Designing an antibody Fv against the UPF0102 protein BWY32_03497

The most distinctive residue at this site is a target lysine, in a loop just past a helix, which the starting antibody surrounds with light-chain aspartates. The target is the bacterial UPF0102 protein BWY32_03497, or possibly one domain of it. All structures and outcomes here are a structural model's predictions, plausible but never checked by measurement.

Target sequence: MKPYNTEADLITDGGLIYTVLARGKNMNKKELGSAGENLAENYLALNKFKILKKNYRTRFGEIDIIAFKENTIFFFEVKTRKSSNYGFANEAVNRLKLNRIMNTALRYINENKQISRFNMNFSLIAIQIEAGEIDIKIIPMN

Starting heavy and light variable domains: VH: QVQLQESGPGLVKPSETLSLTCTVSGGSINTVFYFWTWIRQSPGKGLEWIGHIYYSGSTNYNPSLKSRLTISIDTSKTQFSLKLSSVTAADTAIYYCVRTSLLGIFTIWGQGTMVTVSS VL: DIQMTQSPSSLSASVGDRVTITCQASQDIGDYLNWYQQKPGKAPKLLIYDADDLKTGVPSRFSGSGSGTDFTFTISSLQPEDIATYFCQHGNGKSAAFGGGTKVEIK

Structure prediction before any mutation:
């Protein structure tokens, strides 16, 4: 899937944002997660991140997006919810999930040793959808 | 949290131009996710959609007002504005600025400002 | 253009009563119909979107139903704080249409 390049690509019938808003009510969990990852990718590109890898998997874990900005490699988990409830704060402090992401990130660094010199960041991209609104926040995992 | 606040003169003479500004705080107006909308309300006509602007400057106007209407956006000031020329008493109303989803849901409203058109 | 016909224009009911307000669209609008509450001197507030989805923080006594052209808004047990005018609305990113409103009063 290529990034959106114009506002028309995002808002017209069949565009990413319109599709999420108009069809998200009927999306199952897997479909919503995939749409959220596409939203996150476009959000990061608009905010000057360079996407290095998507859906990086090992036997022991996965990282949804690996990106670079300003001397820092970011390891992102993406979560999308159809509620504005308090749950994203709890997601950010989940120690078991953070350990899995960190272990998976070490595998990526070992495969790409040239990036070991950069700072590392582990963050949640939290996407909330309610009442036709899309809210995207980047929340550090520590 | 995002808040919208209308400002401008509350009294406008007939045939002159009504001019209002909406200031957006607690968030960016430079976003792909929303339209920035003007709505008015009068005892005779109820709620009436005036038009909206996208952050790119693209507009849609109520056809009944289009010939007299300009909506503008200034992303650096986090503001958008309304100008309605050649006003009459029929333009007397409470004017609201509203953040609107791309599907037309009116989720965040300003408090409204009364504009009276009178000699 | 889509026209929204809302009824009744006003009603009076007692605390604890079930209140029903209807809205009819001039053509099929799917479930893209929203309900707002407006208290005197205040801006409208979104209660229900997409016909039947309750906005977070809105009390569960409020509900909506319908699709296509016929829509219903219900307050299951009217409370004193529910004195307000209620509006239905359809929008599509190019224009919007509002119902005429229903003023709800306590007997």

Numbering runs sequentially along each chain. Antibody residues are marked heavy or light, and the rest belong to the target, where that lysine is K25. Each round is compared with the baseline, the best design so far.

Round 1 makes heavy S101L, which is predicted to be strongly deleterious. The serine, in CDR-H3, lies against G132, and with leucine the model finds no reliable pose. Glycine lets a partner come right up to the backbone, so there is probably no room for a larger side chain.

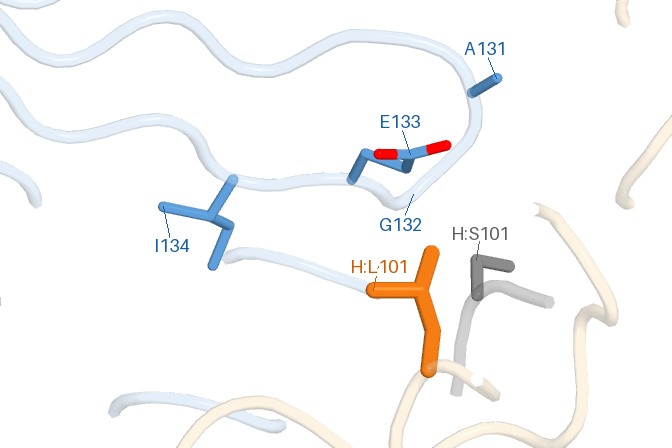
Heavy S101L near G132 and E133, with the old side chain gray, the new one orange and target residues blue. Dashes in these pictures mark polar contacts in a single prediction; a bond that most other predictions lack is treated as absent in the text.

Round 2 combines heavy I105Y with light Y49E, and the pair is predicted to bind far worse. Heavy I105 rests on A131, while light Y49, a framework residue, covers E130 and A131. The variant has no dependable placement. The new tyrosine might crowd A131, or the glutamate might repel E130.

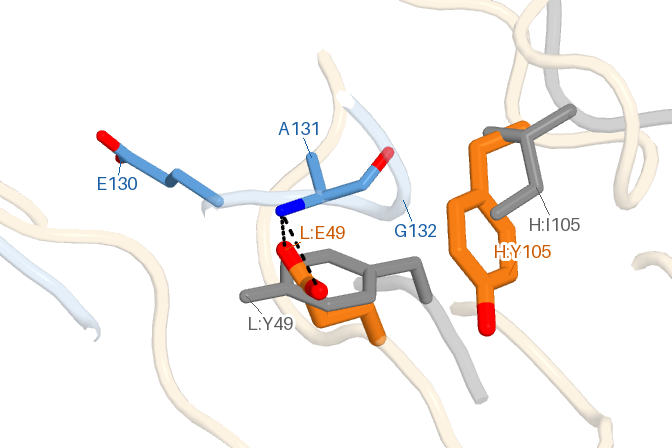
Heavy I105Y and light Y49E beside E130, A131 and G132.

In round 3, heavy Y54R is predicted to be neutral. Arginine keeps this CDR-H2 tyrosine's contacts with E7 and I11 and adds a salt bridge to E7, which heavy Y55 now touches too. The charge pair may only repay the cost of shedding water and losing the ring. The tyrosine stays.

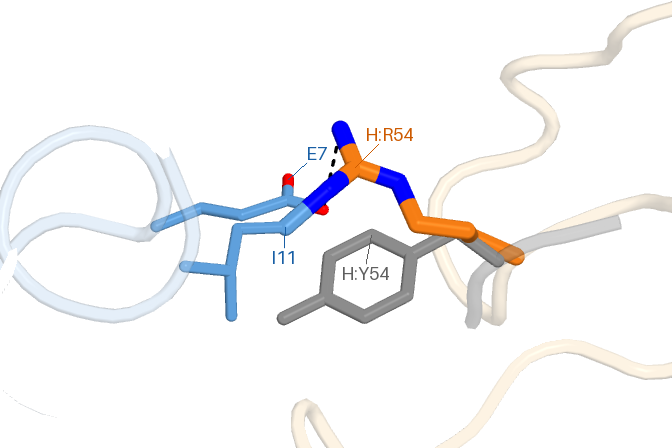
Heavy Y54R with E7 and I11.

Heavy R99A and light K55I, in round 4, are together predicted to be deleterious. In the baseline, heavy R99 forms a salt bridge with E133 and light K55 leans on A131. No trustworthy pose emerges for the variant. Losing the salt bridge is a reasonable suspect, but both mutations remove positive charge near an acidic stretch.

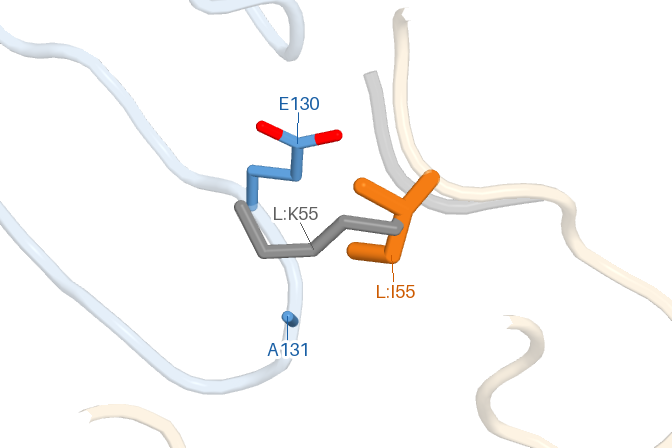
Light K55I near E130 and A131, with the variant laid onto the earlier design's pose.

Predicted binding is about unchanged by heavy L102I in round 5. This CDR-H3 residue keeps I11 and trades I17 for G15 and Y18 as the antibody shifts. Heavy F33 gains L39 and heavy Y54 gains L10, while heavy V32 loses I17. One hydrophobic fit seems to replace an equivalent one, and the leucine is retained.

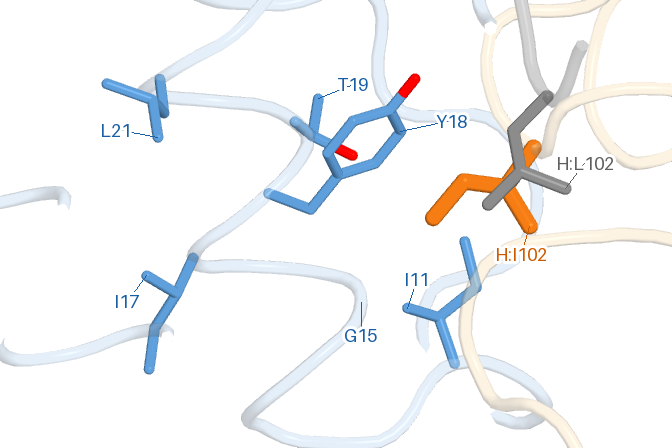
Heavy L102I among I11, G15, I17 and Y18.

Round 6 pairs heavy S58N with heavy S101K and is predicted to bind much worse. The serines respectively hydrogen bond to E7 and sit against G132, and the model cannot settle on a pose without them. Lysine might seem suited to nearby E133, but round 1 suggests that its size is a problem. The asparagine's share is unknown.

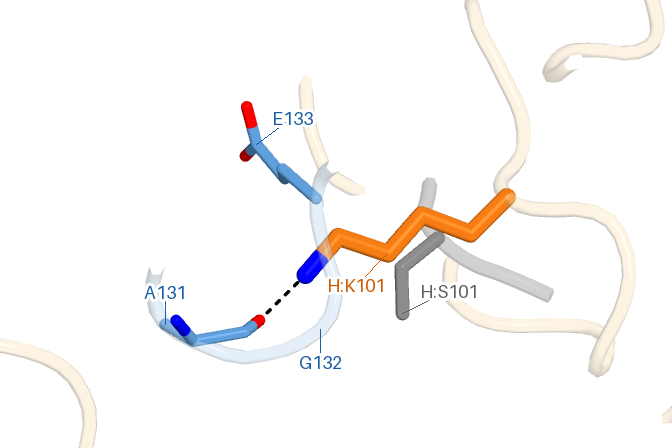
Heavy S101K beside A131, G132 and E133.

Round 7 brings heavy F33Y and heavy T59W, a combination predicted to be beneficial. In CDR-H1, tyrosine covers I17, I134 and I136 just as phenylalanine does, and neither residue at heavy 59 makes steady target contact. The pose shifts and heavy L102 picks up Y18. The contacts do not reveal which mutation helps, and both enter the baseline.

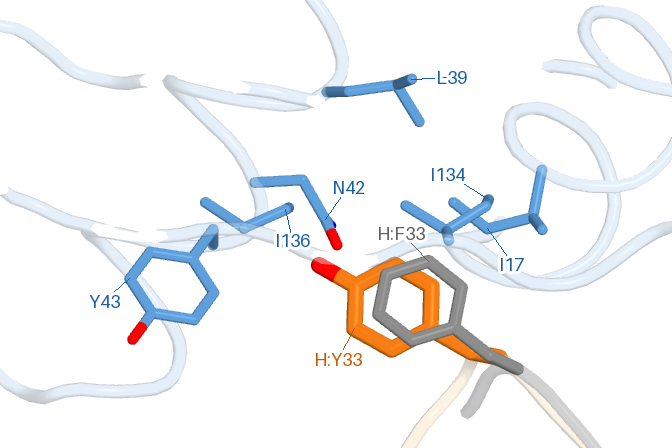
Heavy F33Y with I17, L39, I134 and I136.

With heavy L103T, round 8 is predicted to bind better. The CDR-H3 leucine lies across Y18, L21 and A22, whereas threonine meets T19 and R23. Heavy T107 also gains contact with G132, and light K55 with A131. A shorter, partly polar side chain may suit this face of the helix and let the neighboring residues settle. The threonine is carried forward.

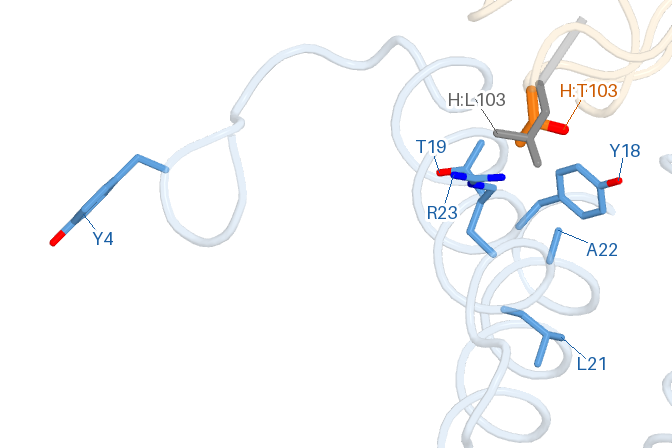
Heavy L103T along Y18, T19, L21, A22 and R23.

Heavy S56D in round 9 is predicted to be deleterious. This CDR-H2 serine, initially hydrogen bonded to E7, has no steady target contact in the current baseline. Aspartate only grazes L10, although heavy Y54 gains L10 and heavy L102 gains I11. An unpaired charge beside a hydrophobic residue could be the cost, so the serine remains.

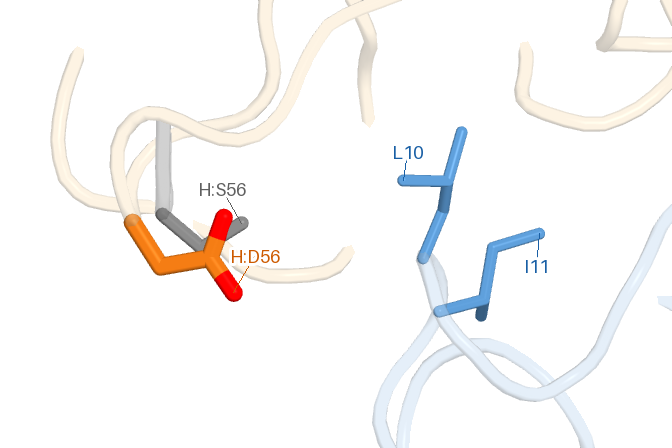
Heavy S56D near L10 and I11.

For round 10, light D53W is predicted to make no real difference. The CDR-L2 aspartate's salt bridge to K25 gives way to tryptophan resting against the same residue. Lysine has a long hydrocarbon stem, so nonpolar contact can plausibly substitute for a charge pair. The baseline is unchanged.

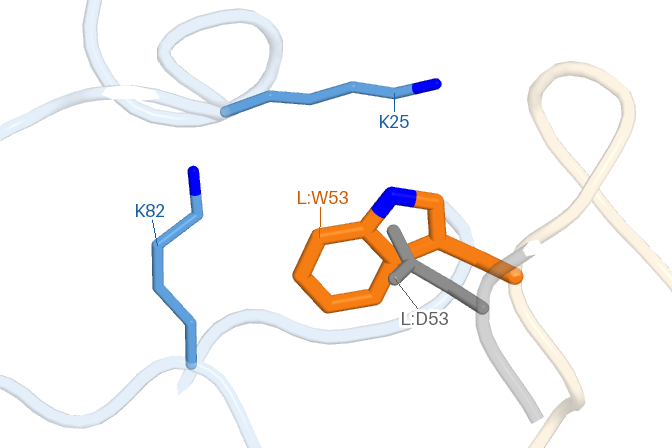
Light D53W with K25 and K82.

Round 11 tries heavy T103W, and predicted binding is far worse. Threonine's contacts with T19 and R23 become glancing ones with Y4, L21, A22 and R23. The antibody shifts, so heavy V32 loses L46 and heavy Y33 loses Y18 and I136, though light K55 gains a salt bridge to E130. The bulky ring appears to pry the heavy chain away from its hydrophobic contacts.

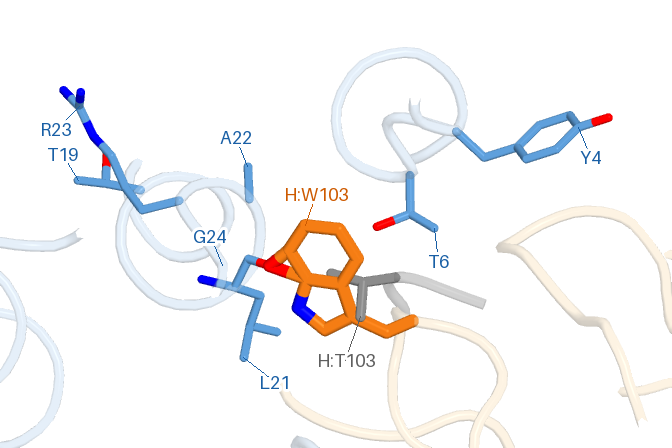
Heavy T103W near Y4, T19, L21, A22 and R23.

Heavy T103S with light Y32A, in round 12, is predicted to bind worse. Serine touches A22 instead of T19 and R23, and alanine gives up the CDR-L1 tyrosine's hydrogen bond and packing with R23. In the shifted pose, heavy V32 trades L46 for I17, heavy Y54 trades I11 for D13, heavy F35 gains L10 and heavy Y33 loses Y18. Both mutations loosen the hold on R23, so this round cannot separate them.

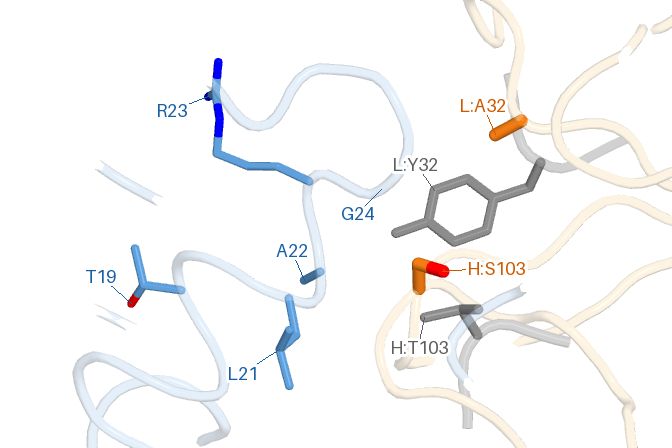
Heavy T103S and light Y32A around T19, A22 and R23.

Round 13 combines heavy Y55F and light Y49E, with a strongly deleterious predicted effect. Heavy Y55 has no steady target contact, light Y49 rests on A131, and the variant yields no credible pose. Light Y49E is shared with round 2, which casts suspicion on an acid near E130, though it is not tested alone.

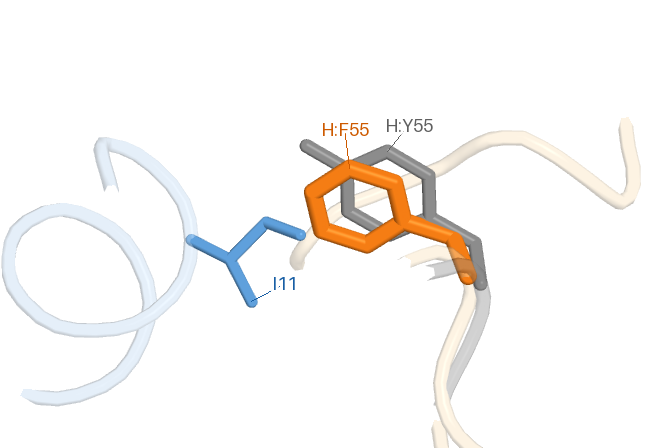
Heavy Y55F near I11, with the variant laid onto the earlier design's pose.

In round 14, light Y32A by itself is predicted to be neutral. Alanine only brushes R23, so the tyrosine's hydrogen bond and packing look dispensable. That points to heavy T103S, alone or in combination, as the trouble in round 12, perhaps because threonine's methyl group helps seat the loop. The baseline keeps its tyrosine.

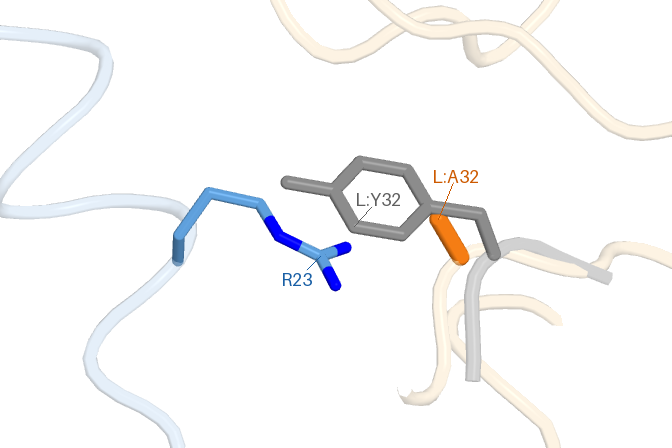
Light Y32A facing R23.

Round 15 makes light D53K and light T56N, which are predicted to bind about as well as the baseline. Lysine puts a like charge beside K25, and asparagine keeps the backbone hydrogen bond to E130 but loses threonine's other bonds to S84 and E130. Light D50 and D52 lose their bonds to K25, and heavy T107 its bond to E133. Meanwhile, heavy Y54 bonds to the T12 backbone and heavy L102 gains I11. Those gains may compensate, but neither mutation is kept.

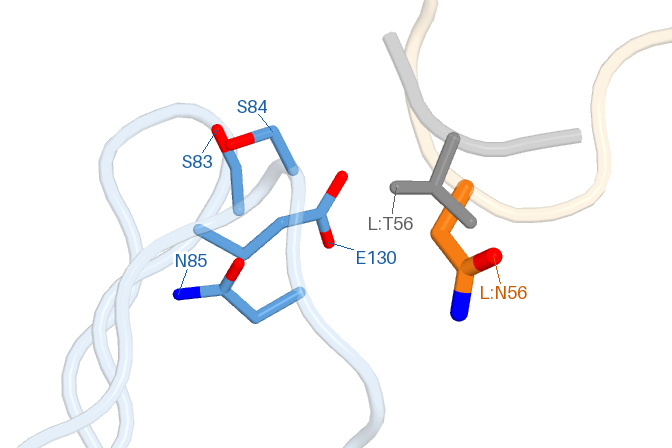
Light T56N near S84, N85 and E130.

Heavy S58G and light D53L, in round 16, are predicted to be beneficial together. The serine has no steady target contact by now, while glycine lightly touches E7 and L10. Leucine replaces the salt bridge to K25 with nonpolar contact. Glycine may ease the CDR-H2 turn, and leucine may suit the lysine's stem, but neither effect is isolated. Both join the baseline.

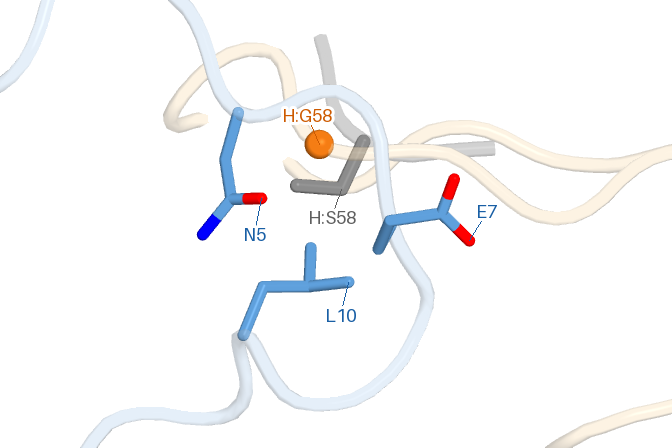
Heavy S58G near N5, E7 and L10.

The best design overall carries heavy F33Y, S58G, T59W and L103T plus light D53L. It is predicted to bind far better than the start, with a confidently modelled interface.

Final sequences: VH: QVQLQESGPGLVKPSETLSLTCTVSGGSINTVYYFWTWIRQSPGKGLEWIGHIYYSGGWNYNPSLKSRLTISIDTSKTQFSLKLSSVTAADTAIYYCVRTSLTGIFTIWGQGTMVTVSS VL: DIQMTQSPSSLSASVGDRVTITCQASQDIGDYLNWYQQKPGKAPKLLIYDADLLKTGVPSRFSGSGSGTDFTFTISSLQPEDIATYFCQHGNGKSAAFGGGTKVEIK

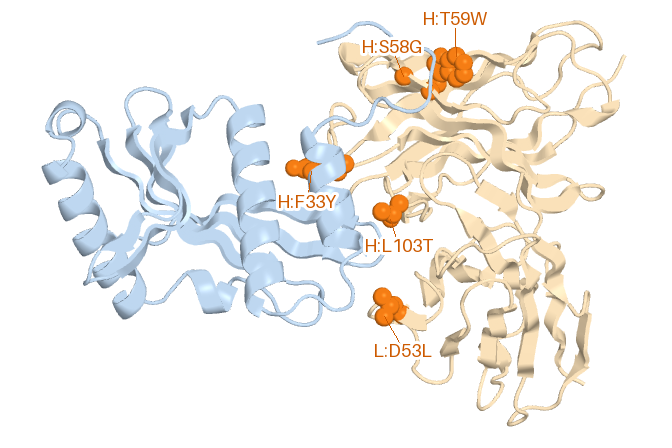
The final complex, with the target pale blue, the antibody pale orange and side chains that differ from the start as orange spheres.

The predictions favor a heavy chain that covers the target's hydrophobic surface. That means an aromatic at heavy 33 against Y18, L39, I134 and I136, and a branched aliphatic at heavy 102 against I11, G15 and Y18. Heavy Y34 hydrogen bonds to the I134 backbone, and heavy Y54 covers L10 and I11. Size appears critical in CDR-H3, where the preferred residues are a small serine at heavy 101 against G132 and threonine at heavy 103 against T19 and R23.

Around the acidic E130 and E133, the predictions support keeping heavy R99, heavy I105, light Y49 and light K55, although these are only mutated in pairs. Light D31, D50 and D52 supply the negative charge for R23 and K25, leaving light 53 free to be nonpolar. The things to avoid are bulk at heavy 101 or 103, aspartate at heavy 56, and probably serine at heavy 103 or glutamate at light 49.